# An antibody Fv against a nucleotidyl transferase domain protein

The target is a polymerase nucleotidyl transferase domain-containing protein from Microbacteriaceae, possibly a single domain of it.

Target sequence: MSTTAQQASAPRPPGRGETLDVVVARAGDLRRALAPLGARSISVFGSVARRSERPDSDVDLLVDLEADVGLFALLRMQGIAQEILGMSVDLVPRADVKADIAKSIAKDEIRL

Its site combines a helical face bearing Leu71, Phe72, Leu75 and Arg76 with strands and loops where acidic Asp58, Asp60, Asp90 and Asp96 accompany nonpolar Phe45, Val92 and Pro93.

Starting Fv: VH: QVQLTESGPGLVAPSQSLSITCTVSGFSKNANVKHWVRQPPGKGLEWLVVINRYIENYYNSALKSRLSISKDNSKSQVFLKMNSLQTDDTAMYYCARGDIMDYWGQGTTLTVSS VL: DIELTQSPATLSVTPGDSVSLSCRASQSVSDDLHWYQQKSHESPRLLIKYASELMSGIPSRFSGSGSGTDFTLSINSVETEDFGMYFCQQASHYPATFGGGTKLEIK

A model of the two together, with the target as the first chain:
Amino acid sequence: MSTTAQQASAPRPPGRGETLDVVVARAGDLRRALAPLGARSISVFGSVARRSERPDSDVDLLVDLEADVGLFALLRMQGIAQEILGMSVDLVPRADVKADIAKSIAKDEIRL
Amino acid sequence: QVQLTESGPGLVAPSQSLSITCTVSGFSKNANVKHWVRQPPGKGLEWLVVINRYIENYYNSALKSRLSISKDNSKSQVFLKMNSLQTDDTAMYYCARGDIMDYWGQGTTLTVSS
Amino acid sequence: DIELTQSPATLSVTPGDSVSLSCRASQSVSDDLHWYQQKSHESPRLLIKYASELMSGIPSRFSGSGSGTDFTLSINSVETEDFGMYFCQQASHYPATFGGGTKLEIK
């Protein structure tokens, strides 16, 4: 007679280096919520993408925007992403990234 | 426990330049987006600039030629600089944070007078 | 720039009255319209975001409605601490703009 271990308690908050897994798990929700507002694609970069985040690190998301998406629409998208992830988010449009930062992003970027 | 504190020179002469400091203290997940807003005495609010860690600053186009931003990350400070001051630049200057300015500093008064 | 026209400019009421403050945008701002209260000698305080979402800690006597170009802030049974200036602000179009304000004052 086989014995299956019961599931323990409810899921815990992500530990150090586990934030990327949470973000990837919610990628579909992010795409569905942000695409109608003009997000063509979403990627994660920075310390979360490297699995080197501190507990208080923001989640850095890179977004490719449709034409005519304004600054405040971008800020609204950021708020929606924060609600979906339950974490602080920096949502960054690829077209507006400073040149020196763009090189750093290219090294880390993970498409969602 | 996030606080925003503005400080500045108080009184300056016309044609001079201004630097107003916003100092951020405490931890907050929404601290990465900051705004500057001003309010002339007895008048409404005018948005000046939004600042983000990774992208170029977005300035109110009417004032863009006179405004610039600098930062001192070691002290968690952002500096609003304004050139060619005139008497109608007299106002309370606020920094605010968040996507929709949900937290504001107490403001600092600038008077531009001969 | 999007112009936000607030009316009336001044609203004189007795505590206990219910009031409505109007904000009209020169073109659609969808629901990207936010309401602030500013009491004398204080910084603005965000009351309502996205037309109708009441901020945490704001009394339930405050409510917001509207979409597109016409927005209303309502206060059921005004309290003495409610007197001050009220501003609407749009965040749909660059640059962000504020209305001229409505002064709520004691009759």

Numbering runs sequentially along each chain. Binder residues are marked heavy-chain or light-chain, and unmarked residues belong to the target. All structures and binding outcomes here are computed predictions, not measurements.

## Heavy-chain loops across the site

The first mutant swaps heavy-chain tyrosine 54 to lysine, heavy-chain aspartate 102 to alanine and light-chain tyrosine 94 to serine. The heavy-chain tyrosine lies against Phe45, Asp90, Val92 and Ile101 and hydrogen-bonds to Asp60. The aspartate has no lasting contact, and the light-chain tyrosine grazes Leu71. Once these swaps are introduced, the predicted interaction strengthens, and the mutant becomes the running best. The lysine keeps the nonpolar contacts and forms salt bridges with Asp60 and Asp90, while the other new residues hold no contact and light-chain Asp32 loses its bridge to Arg76. Charge pairing plausibly drives the gain, although the lysine is not tested alone.

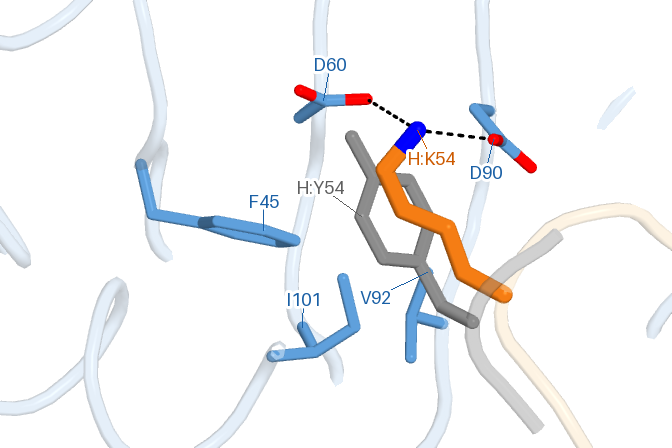
Heavy-chain tyrosine 54 to lysine beside Phe45, Asp60 and Asp90, with the old side chain gray, the new one orange and target residues blue. These views use one predicted model apiece and draw its polar contacts as dashes; a bond that most other predictions lack is treated as absent in the text.

The next mutant swaps heavy-chain aspartate 99 to glutamine, heavy-chain isoleucine 100 to threonine and light-chain alanine 91 to valine. The aspartate touches Leu75, the alanine Phe72 and the isoleucine nothing consistently. With these swaps, the binder is predicted to hold the target more firmly, and all are kept. The glutamine reaches Leu75 and Gly79, the valine stays on Phe72, and light-chain Asp32 regains Arg76. Removing a charge beside Leu75 and enlarging a nonpolar group beside Phe72 may both help.

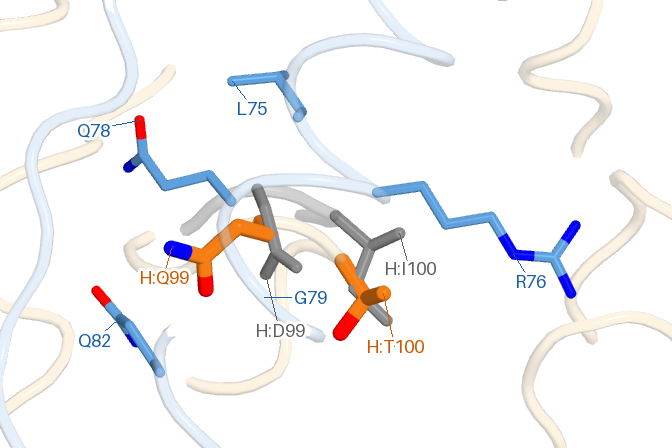
Heavy-chain aspartate 99 to glutamine and isoleucine 100 to threonine, with Leu75, Arg76 and Gly79.

Heavy-chain phenylalanine 27 to asparagine replaces a ring with no stable contact in the running best. The prediction is probably a neutral change, and the swap is dropped. The asparagine also stays clear of the target, which may explain the indifference.

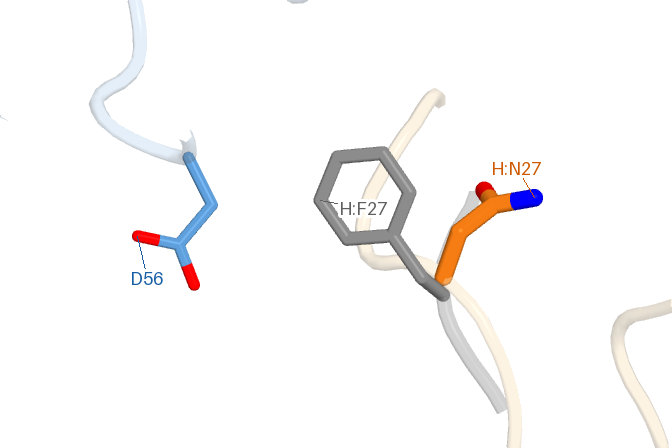
Heavy-chain phenylalanine 27 to asparagine, with Asp56.

Another mutant swaps heavy-chain lysine 29 to arginine, heavy-chain valine 33 to tyrosine and light-chain alanine 96 to phenylalanine. The old residues touch Ser88, Leu75 and Phe72, respectively. Modelling flags no apparent change in affinity, so the running best stands. In a shifted pose, the arginine bonds to the backbone of Pro55 and Ser57, the tyrosine bonds to that of Leu91, and the phenylalanine spans Leu71, Phe72 and Leu75. Losses elsewhere, including the bridge from heavy-chain Arg53 to Asp58, may cancel these additions.

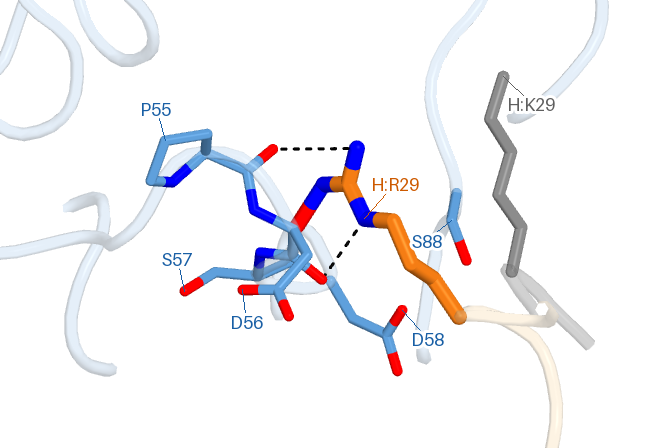
Heavy-chain lysine 29 to arginine near Pro55, Ser57 and Ser88, with the old binder laid onto the new pose.

## Around Leu71, Phe72 and Leu75

Heavy-chain valine 33 to leucine and asparagine 52 to leucine alter a contact with Leu75 and a hydrogen bond to Gln78, respectively. The pair outperforms the running best in predicted binding and replaces it. Heavy-chain Leu33 stays on Leu75, while heavy-chain Leu52 only brushes Leu71. The pose shifts, trading hydrogen bonds at Val89 and Asp90 for new ones at Asp58 and Lys98, so the benefit may come from reseating the loops.

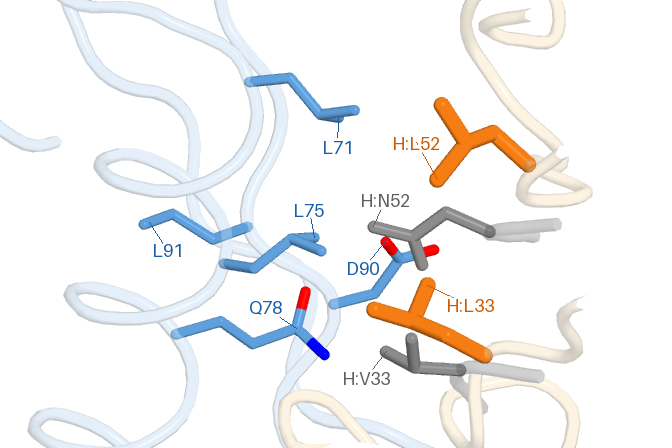
Heavy-chain valine 33 to leucine and asparagine 52 to leucine, with Leu71, Leu75 and Gln78.

Heavy-chain tyrosine 58 to serine removes a ring that rests on Leu71. Owing to this swap, the modelled complex strengthens, and the serine is carried forward. It still touches Leu71, so the contacts do not explain the gain.

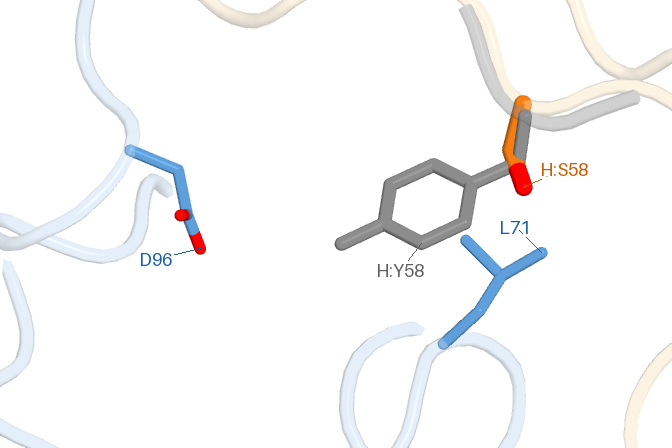
Heavy-chain tyrosine 58 to serine, with Leu71 and Asp96.

Light-chain valine 91 to threonine changes a residue lying against Phe72. Once it is introduced, the predicted interaction persists essentially unaltered, and valine stays. Threonine makes the same contact, probably because the two have similar shapes.

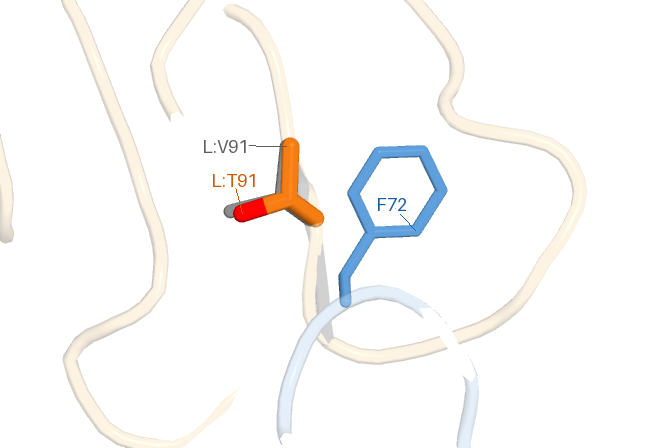
Light-chain valine 91 to threonine beside Phe72, with the old binder superposed on the new pose.

## The helical face and the loops opposite it

The next mutant swaps heavy-chain asparagine 32 to tyrosine, heavy-chain methionine 101 to aspartate and light-chain aspartate 31 to glycine. In that order, the old residues hydrogen-bond to Asp58, skim Phe72 and pair with Arg76. With these swaps, the binder is expected to hold the target far less firmly, and they are discarded. The tyrosine meets Gln82 instead, the other two make no sustained contact, and heavy-chain Trp47 and Ser58 leave Leu71. The lost salt bridge and a new charge near a nonpolar surface could both contribute.

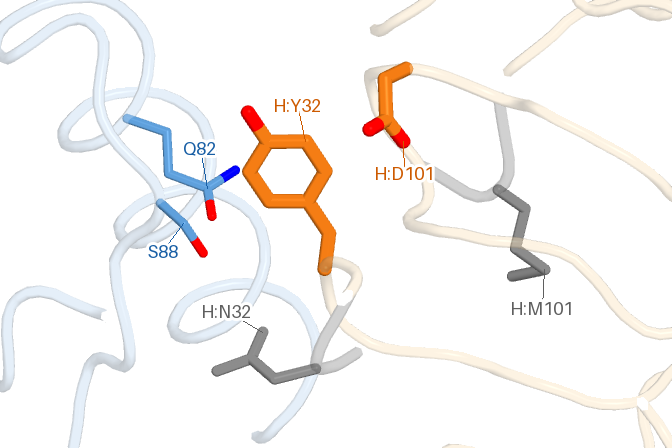
Heavy-chain asparagine 32 to tyrosine and methionine 101 to aspartate, with Gln82 and Ser88 and the old binder overlaid on the new pose.

Heavy-chain phenylalanine 27 to leucine and isoleucine 55 to methionine come with light-chain serine 94 to proline. The phenylalanine is unengaged, the isoleucine lies on Pro93 and Asp96, and the serine now touches Phe72. By prediction this is probably a worse binder, and it is set aside. The methionine adds Leu74 and the proline keeps Phe72, but heavy-chain Trp47, Val50 and Ser58 all lose Leu71, which may outweigh the addition.

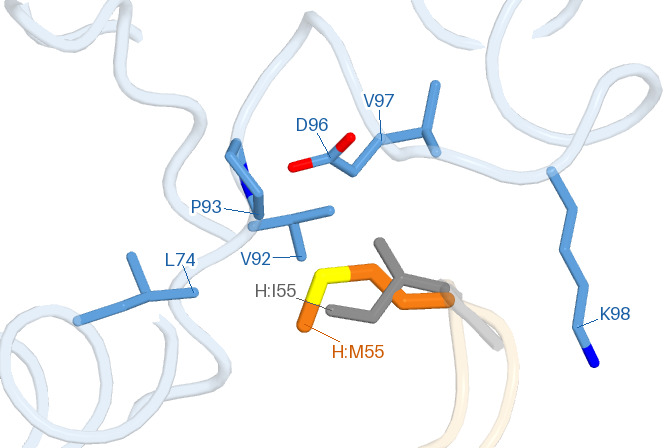
Heavy-chain isoleucine 55 to methionine, with Leu74, Pro93 and Asp96.

Light-chain serine 94 to lysine changes that neighbour of Phe72 alone. The prediction flags it as possibly making no difference to affinity, and serine remains. The lysine also touches Phe72, suggesting that a flexible chain can fit here.

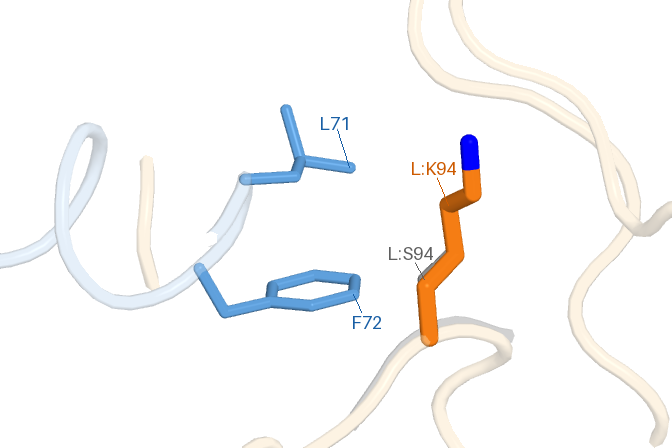
Light-chain serine 94 to lysine, with Leu71 and Phe72.

A heavy-chain mutant swaps lysine 29 to leucine, lysine 54 to glutamate and isoleucine 55 to aspartate. The first lysine contacts Pro55, Asp56 and Ser88, the second bridges Asp60 and Asp90, and the isoleucine covers Pro93 and Asp96. In computed binding the set falls far below the running best and is rejected. The pose moves, and none of the new residues settles on the target. Repulsion between the added carboxylates and the target's aspartates is a likely cause.

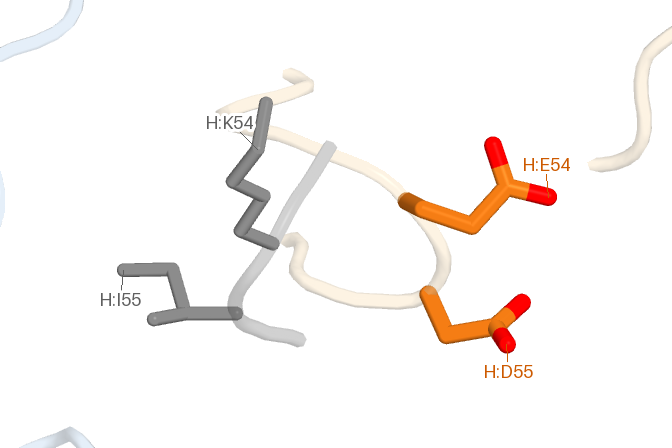
Heavy-chain lysine 54 to glutamate and isoleucine 55 to aspartate, with the old binder laid onto the new pose and no target residue drawn.

Light-chain serine 94 to tryptophan again replaces the small residue on Phe72. Owing to this swap, the modelled complex weakens greatly, so serine is retained. The tryptophan reaches Leu71 and Phe72, but heavy-chain Trp47 and Val50 lose Leu71, and heavy-chain Arg53 loses its backbone bond to Lys98. Unlike lysine, the rigid ring may crowd the heavy chain out of position.

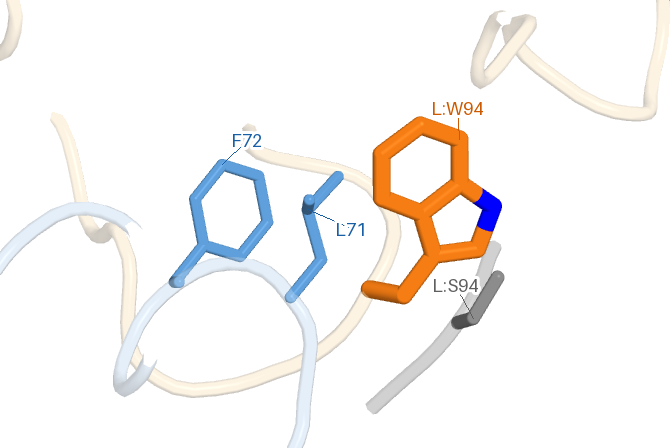
Light-chain serine 94 to tryptophan, with Leu71 and Phe72.

Light-chain tyrosine 50 to arginine and valine 91 to tyrosine replace residues resting on Arg76 and Phe72, respectively. Once both are introduced, the predicted interaction weakens sharply, and neither is kept. The binder cannot be placed reliably, so its contacts are unknown. Repulsion from Arg76 and crowding at Phe72 are only conjectures.

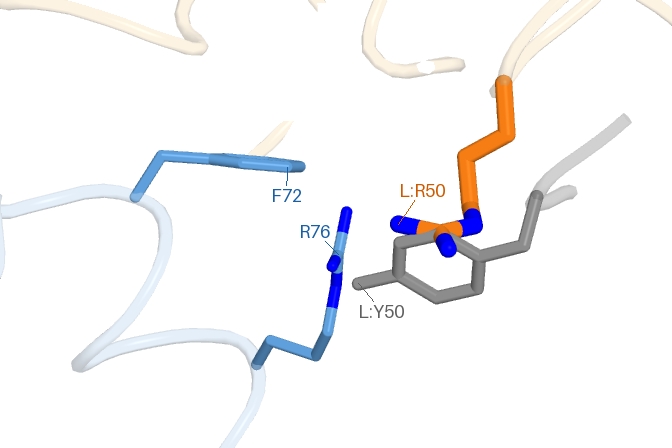
Light-chain tyrosine 50 to arginine, with Phe72 and Arg76.

## Heavy-chain CDR2 and its partners

Another mutant swaps heavy-chain asparagine 32 to valine, heavy-chain isoleucine 55 to valine and light-chain aspartate 32 to glutamate. The asparagine bonds to Asp58, the isoleucine touches Pro93 and Asp96, and the aspartate pairs with Arg76. With these swaps, the binder is predicted to hold the target about as firmly, and the running best stands. The asparagine's hydrogen bond disappears, apparently at little cost, while the two conservative swaps preserve their contacts.

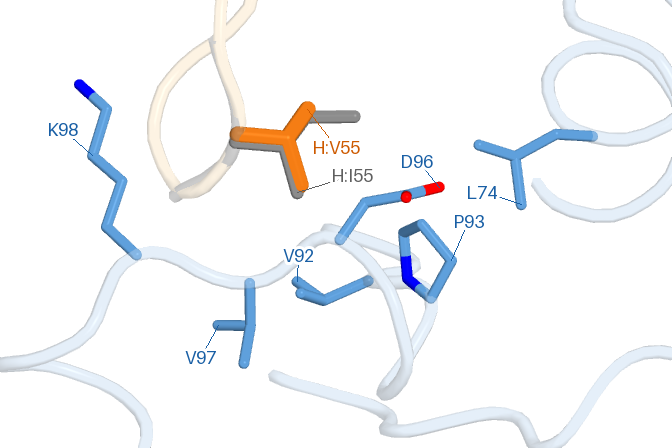
Heavy-chain isoleucine 55 to valine, with Pro93 and Asp96.

Heavy-chain arginine 53 to leucine replaces a residue that bridges Asp58 and Asp90 and bonds through its backbone to Lys98. The computed effect is probably neutral, and arginine stays. The leucine only grazes those partners, while heavy-chain Lys29 gains a bond to the Ser57 backbone. These bridges may barely repay the cost of stripping water from their charges.

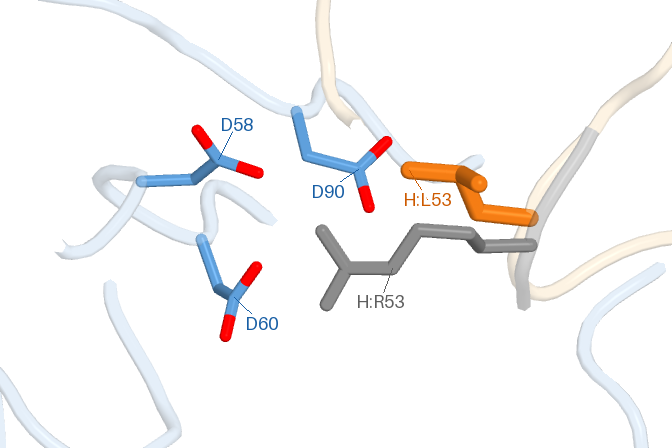
Heavy-chain arginine 53 to leucine, with Asp58, Asp60 and Asp90.

Heavy-chain isoleucine 55 to aspartate now changes the contact with Pro93 and Asp96 on its own. Modelling flags a possible large loss of affinity, and the swap is discarded. The aspartate finds no stable partner, and heavy-chain Lys54 loses Phe45 and its bridge to Asp60. Valine and methionine both keep the contacts at this position, so a carboxylate near Asp96 probably pushes the loop away.

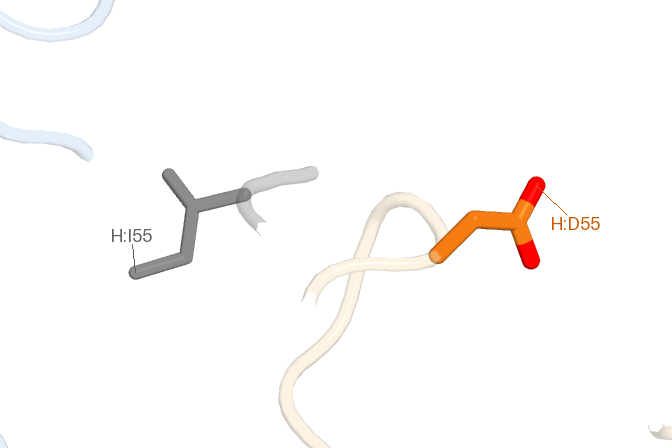
Heavy-chain isoleucine 55 to aspartate, with the old binder superposed on the new pose and no target residue drawn.

A heavy-chain mutant swaps valine 50 to isoleucine, leucine 52 to methionine and methionine 101 to isoleucine. The valine sits against Leu71, the leucine brushes it, and the methionine skims Phe72. The set underperforms the running best in predicted binding and is dropped. Heavy-chain Ile50 adds Leu75, heavy-chain Met52 still grazes Leu71, and heavy-chain Ile101 has no lasting contact. These changes do not readily explain the decline.

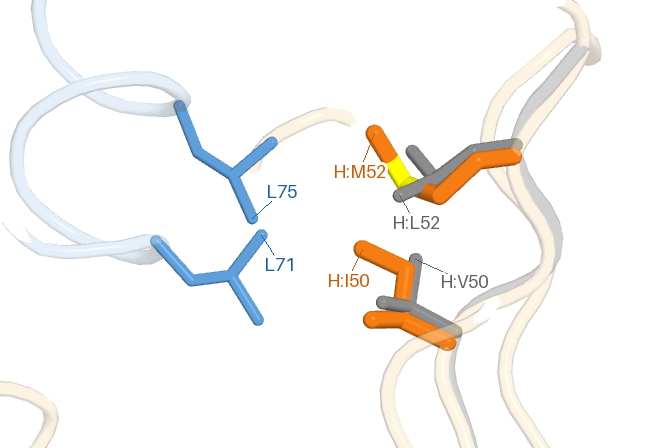
Heavy-chain valine 50 to isoleucine and leucine 52 to methionine, with Leu71 and Leu75.

## The whole interface

The overall best is the mutant that introduces heavy-chain Ser58. It also carries heavy-chain Leu33, Leu52, Lys54, Gln99, Thr100 and Ala102, and light-chain Val91 and Ser94. Its predicted binding is far better than that of the starting Fv, and its interface is modelled with confidence.

Final Fv: VH: QVQLTESGPGLVAPSQSLSITCTVSGFSKNANLKHWVRQPPGKGLEWLVVILRKIENSYNSALKSRLSISKDNSKSQVFLKMNSLQTDDTAMYYCARGQTMAYWGQGTTLTVSS VL: DIELTQSPATLSVTPGDSVSLSCRASQSVSDDLHWYQQKSHESPRLLIKYASELMSGIPSRFSGSGSGTDFTLSINSVETEDFGMYFCQQVSHSPATFGGGTKLEIK

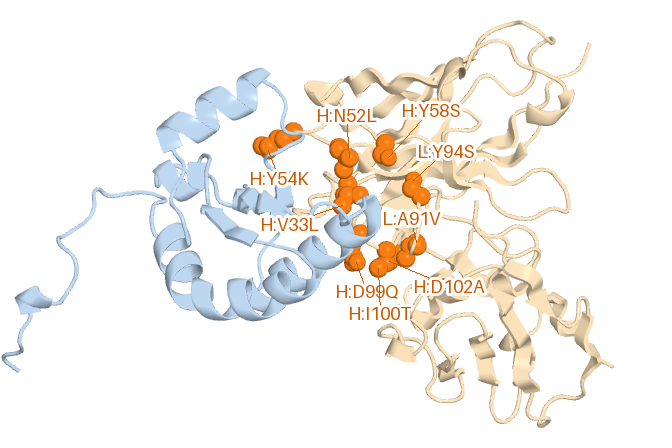
The whole final complex, with the target pale blue, the binder pale orange and side chains that differ from the start as orange spheres.

At the acidic patch, the predictions favor a long, positive side chain at heavy-chain 54, pairing with Asp60 and Asp90, and a nonpolar isoleucine or valine at heavy-chain 55, resting on Pro93. The charge of heavy-chain Arg53 appears dispensable.

On the helix, they favor keeping heavy-chain Trp47 and Val50 on Leu71, with serine over tyrosine at heavy-chain 58 and uncharged heavy-chain residues 33 and 99 on Leu75. Phe72 suits a compact side chain at light-chain 91, and Arg76 pairs with acidic light-chain residues 31 and 32.

They disfavor negative charge at heavy-chain 55, and probably 54, as well as tryptophan at light-chain 94 and the combination of light-chain Arg50 and Tyr91. New contacts are not predicted to pay when they come with a loss of heavy-chain packing on Leu71.